The target is a DUF1367 family protein from Caudoviricetes.

Target sequence: MKILVVKTLNGLKPAYDSDKEIFNKMPLNETFEIEYIKKRNVKFHRKFFSLLKLAYENQSDYRVLEDMRRDLLIVSGNYDEQVCKITGEVYKKAHSINFSNMDDLQFNEVYTSVKNVICKWLGIDNETLDEEINQYF

Starting binder sequence: QSRRPLTPEERQRYIAIFERLLAQARARGDAEAIRNLERVIRVGREGFNFSFLARYWYRKYSQ

A model of the two together, with the target as the first chain:
Amino acid sequence: MKILVVKTLNGLKPAYDSDKEIFNKMPLNETFEIEYIKKRNVKFHRKFFSLLKLAYENQSDYRVLEDMRRDLLIVSGNYDEQVCKITGEVYKKAHSINFSNMDDLQFNEVYTSVKNVICKWLGIDNETLDEEINQYF
Amino acid sequence: QSRRPLTPEERQRYIAIFERLLAQARARGDAEAIRNLERVIRVGREGFNFSFLARYWYRKYSQ
Repeated sequence: MKILVVKTLNGLKPAYDSDKEIFNKMPLNETFEIEYIKKRNVKFHRKFFSLLKLAYENQSDYRVLEDMRRDLLIVSGNYDEQVCKITGEVYKKAHSINFSNMDDLQFNEVYTSVKNVICKWLGIDNETLDEEINQYF
Repeated sequence: QSRRPLTPEERQRYIAIFERLLAQARARGDAEAIRNLERVIRVGREGFNFSFLARYWYRKYSQ
């Protein structure tokens, strides 16, 4: 299980309410081994996953979020063509999205392209979806 | 709040409302409304949270 943290003068603290809930369930006075990874553009990561979670909770075509995410990325144009080593067939492979290396413009392009597919798929308007997501950011 | 989970009672209330609205949309031949109402009913029946979608379509079609 992974959480986002901020190092402060008073130690490591959870970055968001969902991280705080997990952090507060950890046993006191125990020794843990941790591994840290610097996450640049944490707000991009959180915003994109909030969009995916909203879509996932409001659809009935997928039972696994990762399958939905893959299809959304491909349909929105966020894929590379690859060749299957076994069959020789060309297929579309969804991008591995690395928010740490994105500027605002690059993130907006990915976010908006996926959001547009979600709006068309679920039959909802962009403005209402934006308002729902942005209220937490 | 559109993210607050629906209670079982609210879920059934929305589904019943949407079934009534679907019957009306079918009577008038409104293909877009039929498509949207069939989707939201399916999502509600499949056990997903659907609170955003339920509140969204209730606002759109219940006026």

All structures and binding outcomes described here were predicted by computation, and none was measured experimentally.

## Step 1: Arg3 and Phe48

With the binder's Arg3 changed to Phe and Phe48 to Lys, predicted binding was about as strong as for the running best, the starting design. Position 3 traded a salt bridge with target Glu132 for contact with Leu54. In the loop before the binder's third helix, Phe48 had rested against target Tyr56, Gln59, Ser60 and Arg63, whereas Lys hydrogen-bonded to the backbone of Gln59 and Tyr62. Gains and losses may have cancelled, and neither mutation was kept.

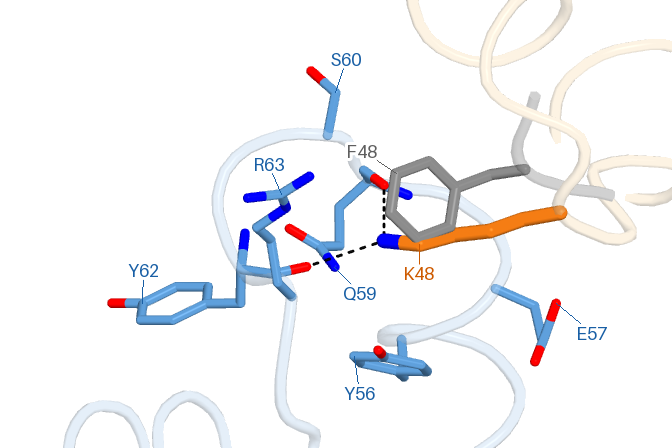
Phe48 to Lys near target Tyr56, Gln59 and Tyr62, with the old side chain gray, the new one orange and target residues blue. These views use one predicted model apiece and draw its polar contacts as dashes; the discussion ignores those that don't recur across predictions.

## Step 2: Val43 and Glu46

Val43 to Leu with Glu46 to Leu, in the binder's second helix, was a predicted regression. Val43 had touched target Asn58 and Gln59, while Glu46 had formed a salt bridge with Arg63. The variant could not be placed reliably, but leucines may have suited this polar patch poorly.

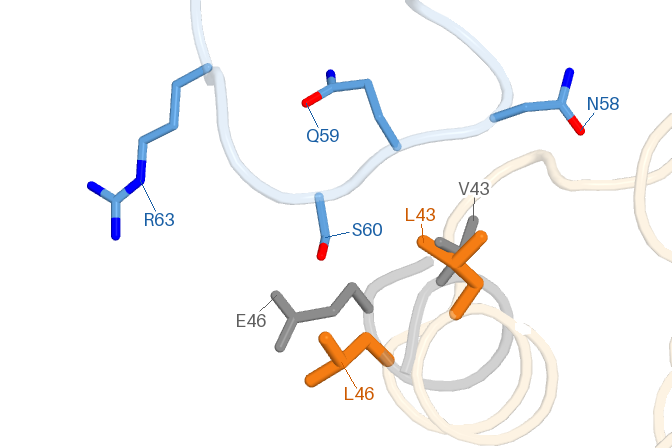
Val43 to Leu and Glu46 to Leu, with target Asn58, Gln59, Ser60 and Arg63.

## Step 3: Leu53 and Trp57

Changing Leu53 to Glu and Trp57 to Asn greatly reduced predicted affinity. These third-helix residues had lain against target Asn58 and Gly123, respectively. No dependable pose emerged, though two polar replacements plausibly removed nonpolar surface that the helix needed.

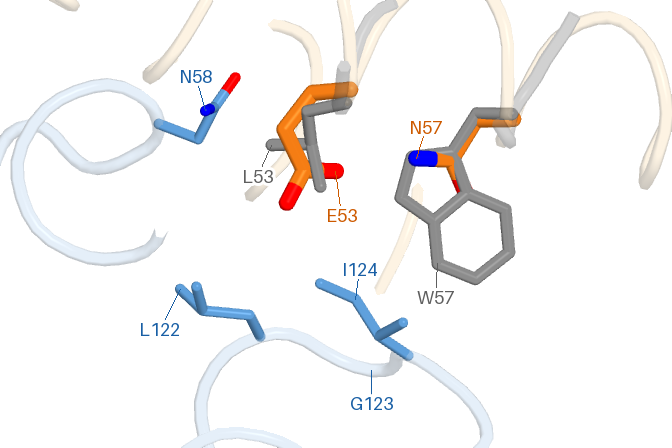
Leu53 to Glu and Trp57 to Asn, with target Asn58, Leu122, Gly123 and Ile124.

## Step 4: Glu46

The Glu46 to Asp variant was predicted to bind about as strongly as the running best and was not retained. The shorter acid gave up the salt bridge to target Arg63 and hydrogen-bonded to Ser60, apparently an even exchange.

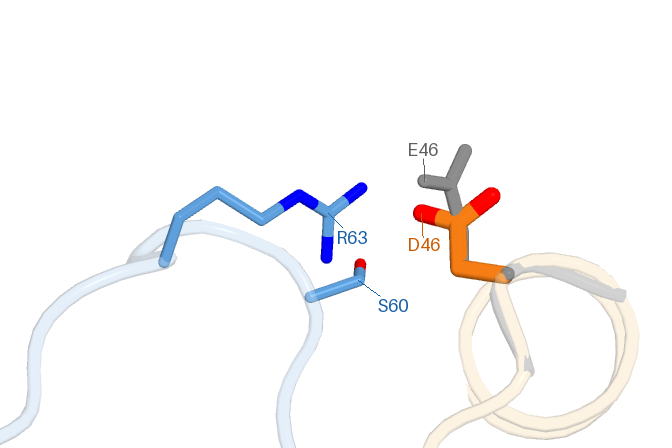
Glu46 to Asp, with target Ser60 and Arg63.

## Step 5: Phe52 and Leu53

Phe52 to Tyr with Leu53 to Ser brought a large computed setback. The binder's Phe52 had nestled among target Leu54, Asn58, Ile124, Thr128 and Glu132. Burying a hydroxyl there could have been costly, as could shrinking the neighbouring leucine, but the variant's uncertain placement left the cause open.

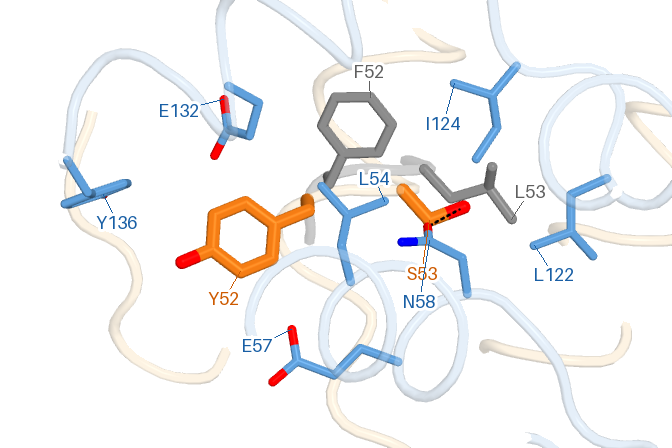
Phe52 to Tyr and Leu53 to Ser, with target Leu54, Asn58, Ile124 and Glu132.

## Step 6: Ser2

Ser2 to Gln was roughly neutral for predicted affinity and was set aside. Ser2, in the binder's N-terminal loop, had hydrogen-bonded to target Glu132. Gln touched target Lys53 instead, while the binder's Gln1 reached target Tyr136, suggesting an adaptable terminus.

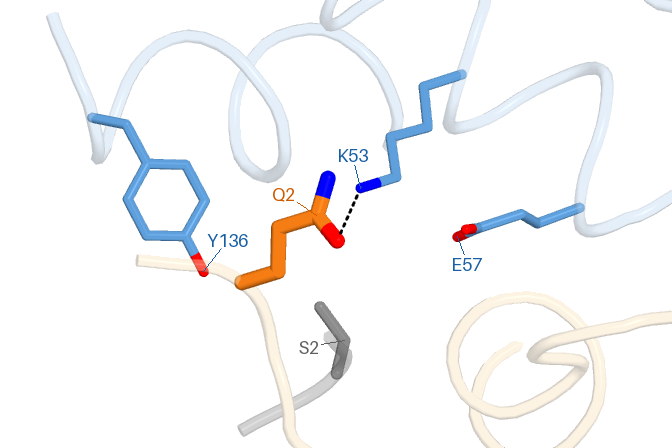
Ser2 to Gln near target Lys53, Glu57 and Tyr136, with the old binder laid onto the new pose.

## Step 7: Glu46 and Phe48

With Glu46 changed to Arg and Phe48 to Glu, modelled binding was weaker than for the running best. Both original residues had contacted target Ser60 and Arg63. The new arrangement was uncertain, but Arg46 would have brought like charges together, and Glu48 lacked the ring that had covered this loop.

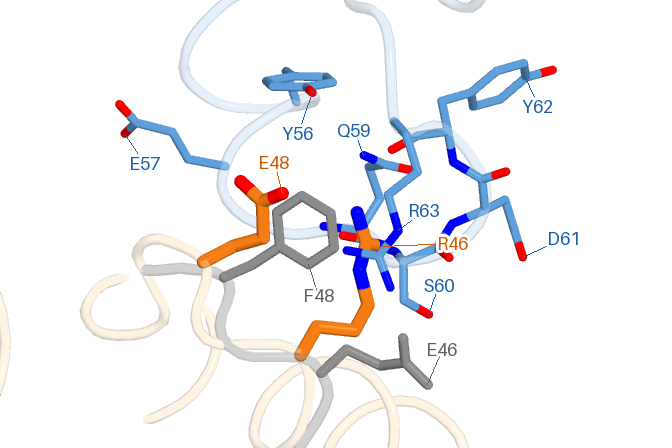
Glu46 to Arg and Phe48 to Glu near target Ser60, Asp61 and Arg63, with the variant laid onto the earlier pose.

## Step 8: Phe50 and Tyr56

Phe50 to Leu with Tyr56 to Phe represented a predicted decline. The binder's Phe50 had bonded backbone to backbone with target Glu57. Its third-helix Tyr56 had rested on target Ile124 and Thr128 and hydrogen-bonded to Asp125. Phe lacks the hydroxyl for such bonding, but with paired mutations and no trustworthy pose, the loss could not be assigned to it.

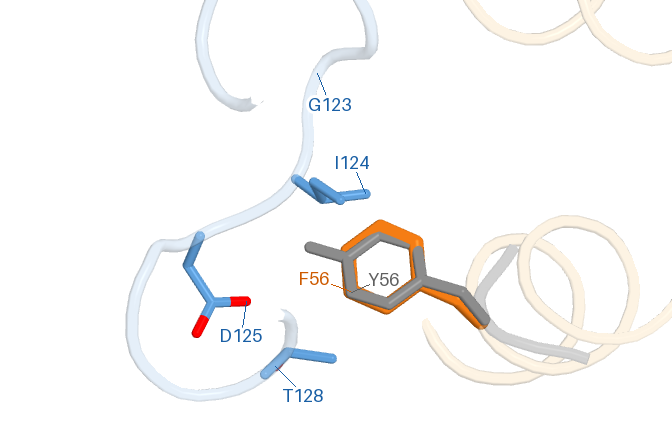
Tyr56 to Phe, with target Gly123, Ile124, Asp125 and Thr128.

## Step 9: Tyr56

On its own, the binder's Tyr56 to Asn lowered predicted affinity. No convincing complex was obtained. Short, polar Asn probably could neither cover target Ile124 and Thr128 nor reproduce tyrosine's bonding to Asp125.

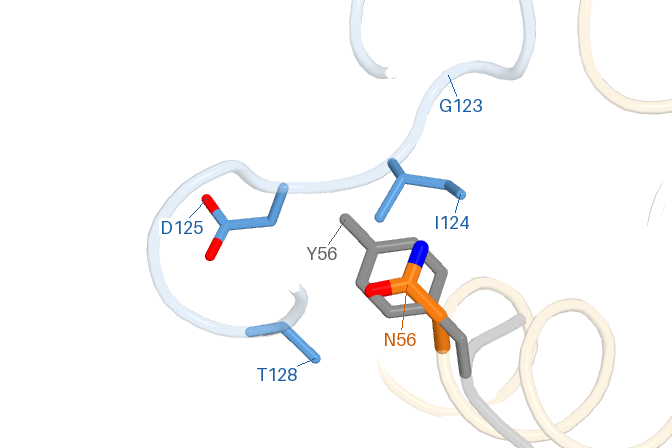
Tyr56 to Asn, with target Gly123, Ile124, Asp125 and Thr128.

## Step 10: Phe50 and Tyr56

The variant carrying Phe50 to Met and Tyr56 to Leu was expected to bind about as well as the running best, which stayed in place. Met50 preserved the backbone bond to target Glu57. Leu56 touched only target Thr128, while the binder's Leu53 picked up Ile124. Bonding to Asp125 thus seemed dispensable here, although the contacts did not explain why this pair fared better than that of step 8.

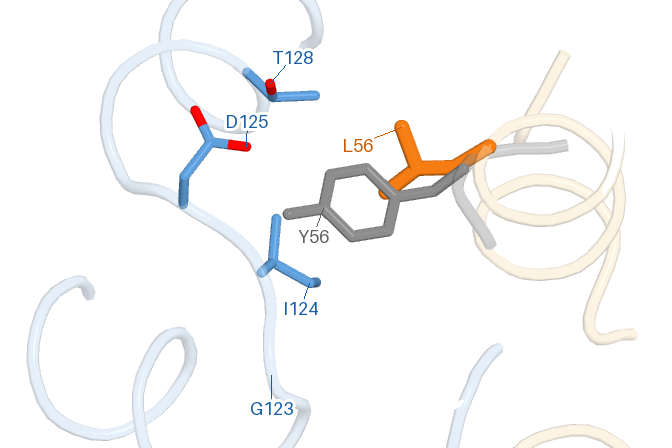
Tyr56 to Leu, with target Gly123, Ile124, Asp125 and Thr128.

## Step 11: Phe48 and Phe52

Phe48 to Val with Phe52 to His was a computed step backward. Val offered less surface to the target loop around Gln59, and His brought a polar ring to the site between target Leu54 and Ile124. Either could have mattered, and the pose was too doubtful to tell.

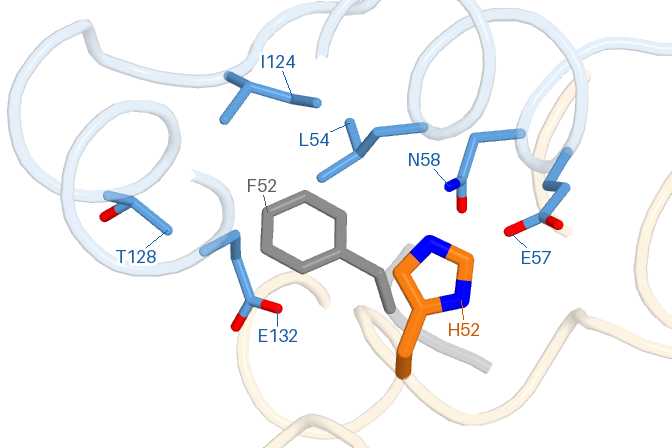
Phe52 to His, with target Leu54, Asn58, Ile124, Thr128 and Glu132.

## Step 12: Phe52 and Leu53

Changing Phe52 to Ile and Leu53 to Gly sharply reduced predicted affinity, leaving no reliable pose. Both mutations removed bulk that had faced target Asn58 and its surroundings, and glycine may also have destabilized the binder's helix.

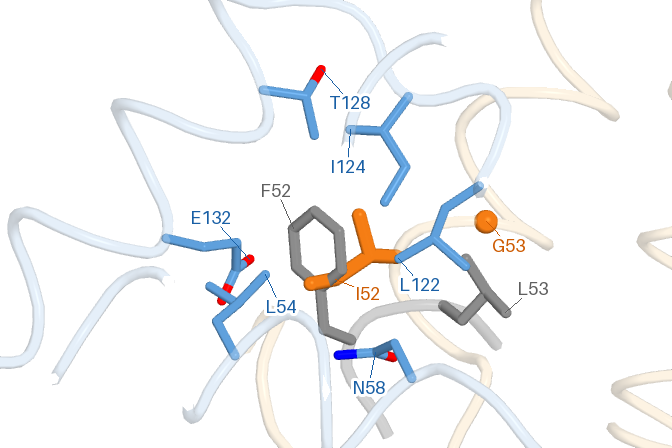
Phe52 to Ile and Leu53 to Gly, with target Leu54, Asn58, Leu122 and Ile124.

## Step 13: Asn49

The Asn49 to Pro variant was predicted to bind more strongly and became the running best. Pro touched target Glu57 just as Asn had, and the binder's Phe48 lost contact with target Tyr56, so contacts did not explain the gain. Proline restricts backbone motion and may have held the binder's loop in a suitable shape.

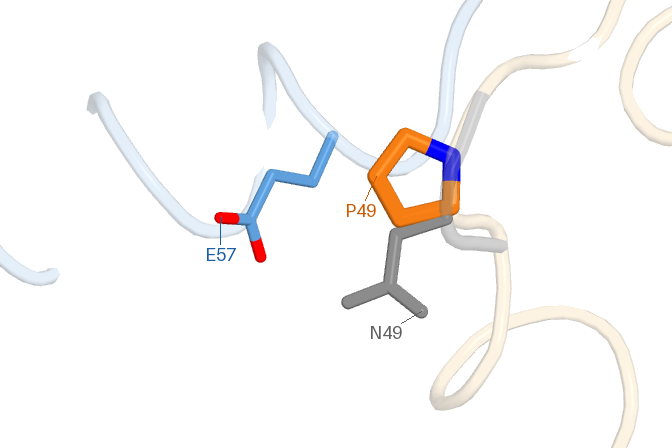
Asn49 to Pro, with target Glu57.

## Step 14: Phe48 and Trp57

Phe48 to Tyr with Trp57 to Phe was a predicted improvement, and both were carried forward. Tyr48 hydrogen-bonded to the backbone of target Tyr62, while Phe57 touched target Ile124 as well as Gly123. These additions may have outweighed the loss of target Arg63 as a partner for both position 48 and Glu46.

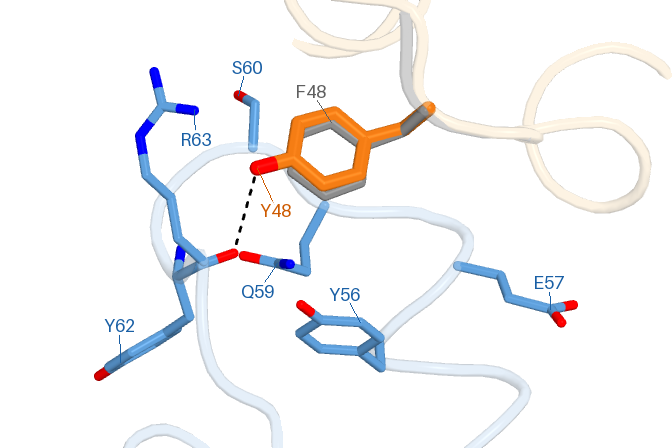
Phe48 to Tyr, with target Gln59, Ser60, Tyr62 and Arg63.

## Step 15: Glu46 and Ser51

Glu46 to Asp with Ser51 to Ala enhanced predicted affinity, giving a new running best. Asp46 again hydrogen-bonded to target Ser60, and the binder's Arg3 recovered its salt bridge with Glu132, though Phe57 left Ile124. Position 51 only grazed target Asn58 before and after, but alanine may have steadied the third helix. Asp46 had been neutral while a salt bridge remained to be lost, so either mutation could have helped here.

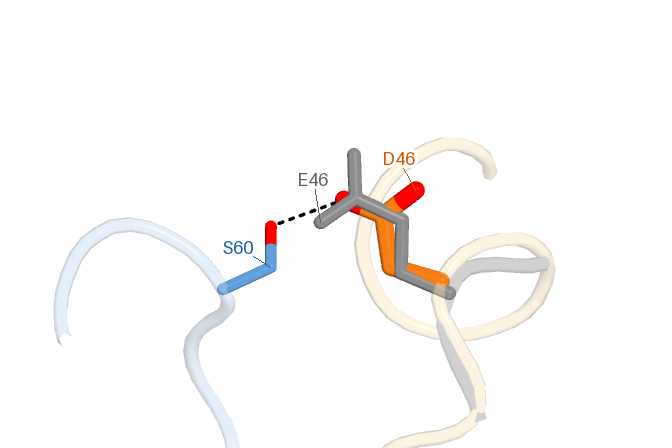
Glu46 to Asp, with target Ser60.

## Step 16: Leu53 and Phe57

With Leu53 changed to Lys and Phe57 to Trp, modelled binding was far weaker than for the running best, and the pose was unresolved. Trp57 had been accommodated beside target Gly123 earlier, so the likelier cause was the charge replacing leucine against target Asn58, although it was not tested alone.

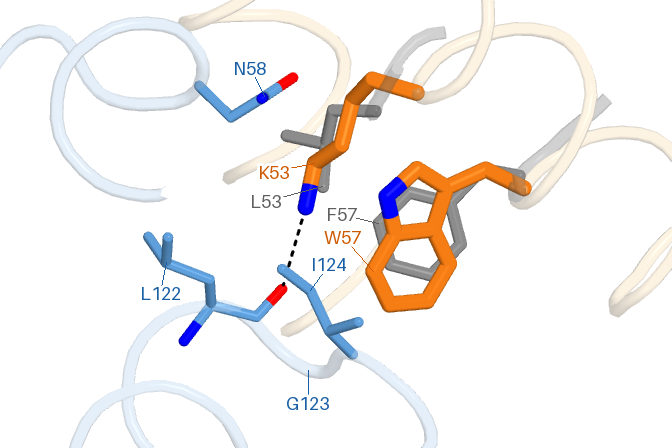
Leu53 to Lys and Phe57 to Trp, with target Asn58, Leu122, Gly123 and Ile124.

## Step 17: Tyr48 and Phe57

Tyr48 to Phe with Phe57 to Met was a computed advance, and both were kept. Phe48 exchanged the hydrogen bond to target Tyr62 for renewed contact with Arg63. Met57 stayed against target Gly123, and the binder's Leu53 gained Ile124, perhaps helped by its more flexible neighbour. The tyrosine hydroxyl was evidently not essential.

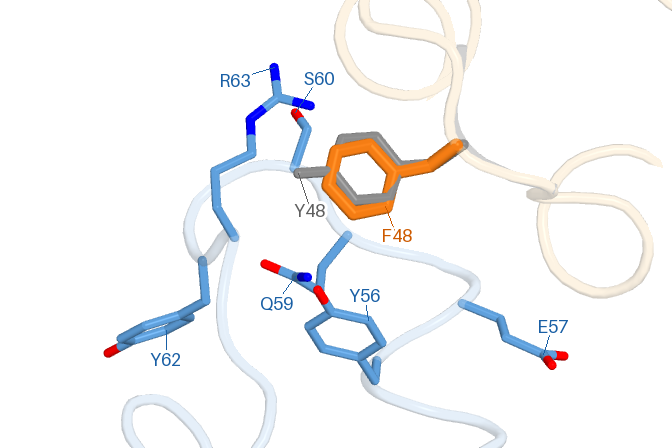
Tyr48 to Phe, with target Gln59, Ser60, Tyr62 and Arg63.

## What the predictions favor

The best design came from step 17 and was predicted to bind far better than the start, with a confidently modelled interface. It carried Glu46 to Asp, Asn49 to Pro, Ser51 to Ala and Trp57 to Met.

Final binder sequence: QSRRPLTPEERQRYIAIFERLLAQARARGDAEAIRNLERVIRVGRDGFPFAFLARYMYRKYSQ

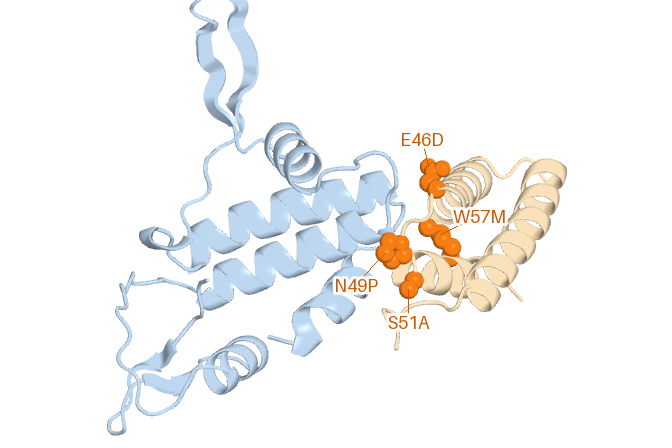
The final complex, with the target pale blue, the binder pale orange and side chains differing from the start as orange spheres.

The predictions favor a nonpolar face on the binder's third helix, with Phe52 against target Leu54 and Ile124, and Leu53 against Asn58 and Ile124. Every variant altering either fared worse, though always with a second mutation present. Binder position 56 suited Tyr, or Leu alongside Met50, and position 57 accepted Trp, Phe or Met over target Gly123.

Along the target's Glu57 to Arg63 stretch, they favor an acid at binder position 46, Phe or Tyr at 48, a backbone hydrogen bond from 50 and Pro at 49, the only gain traced to a single mutation. The binder's Arg3 paired with target Glu132, and its unvaried Arg39 bonded to the backbone of Trp121 and Leu122.

The predictions argue against Asn at binder position 56 and, less directly, against charged or small residues at 53, polar rings at 52, and Leu or Arg at 46.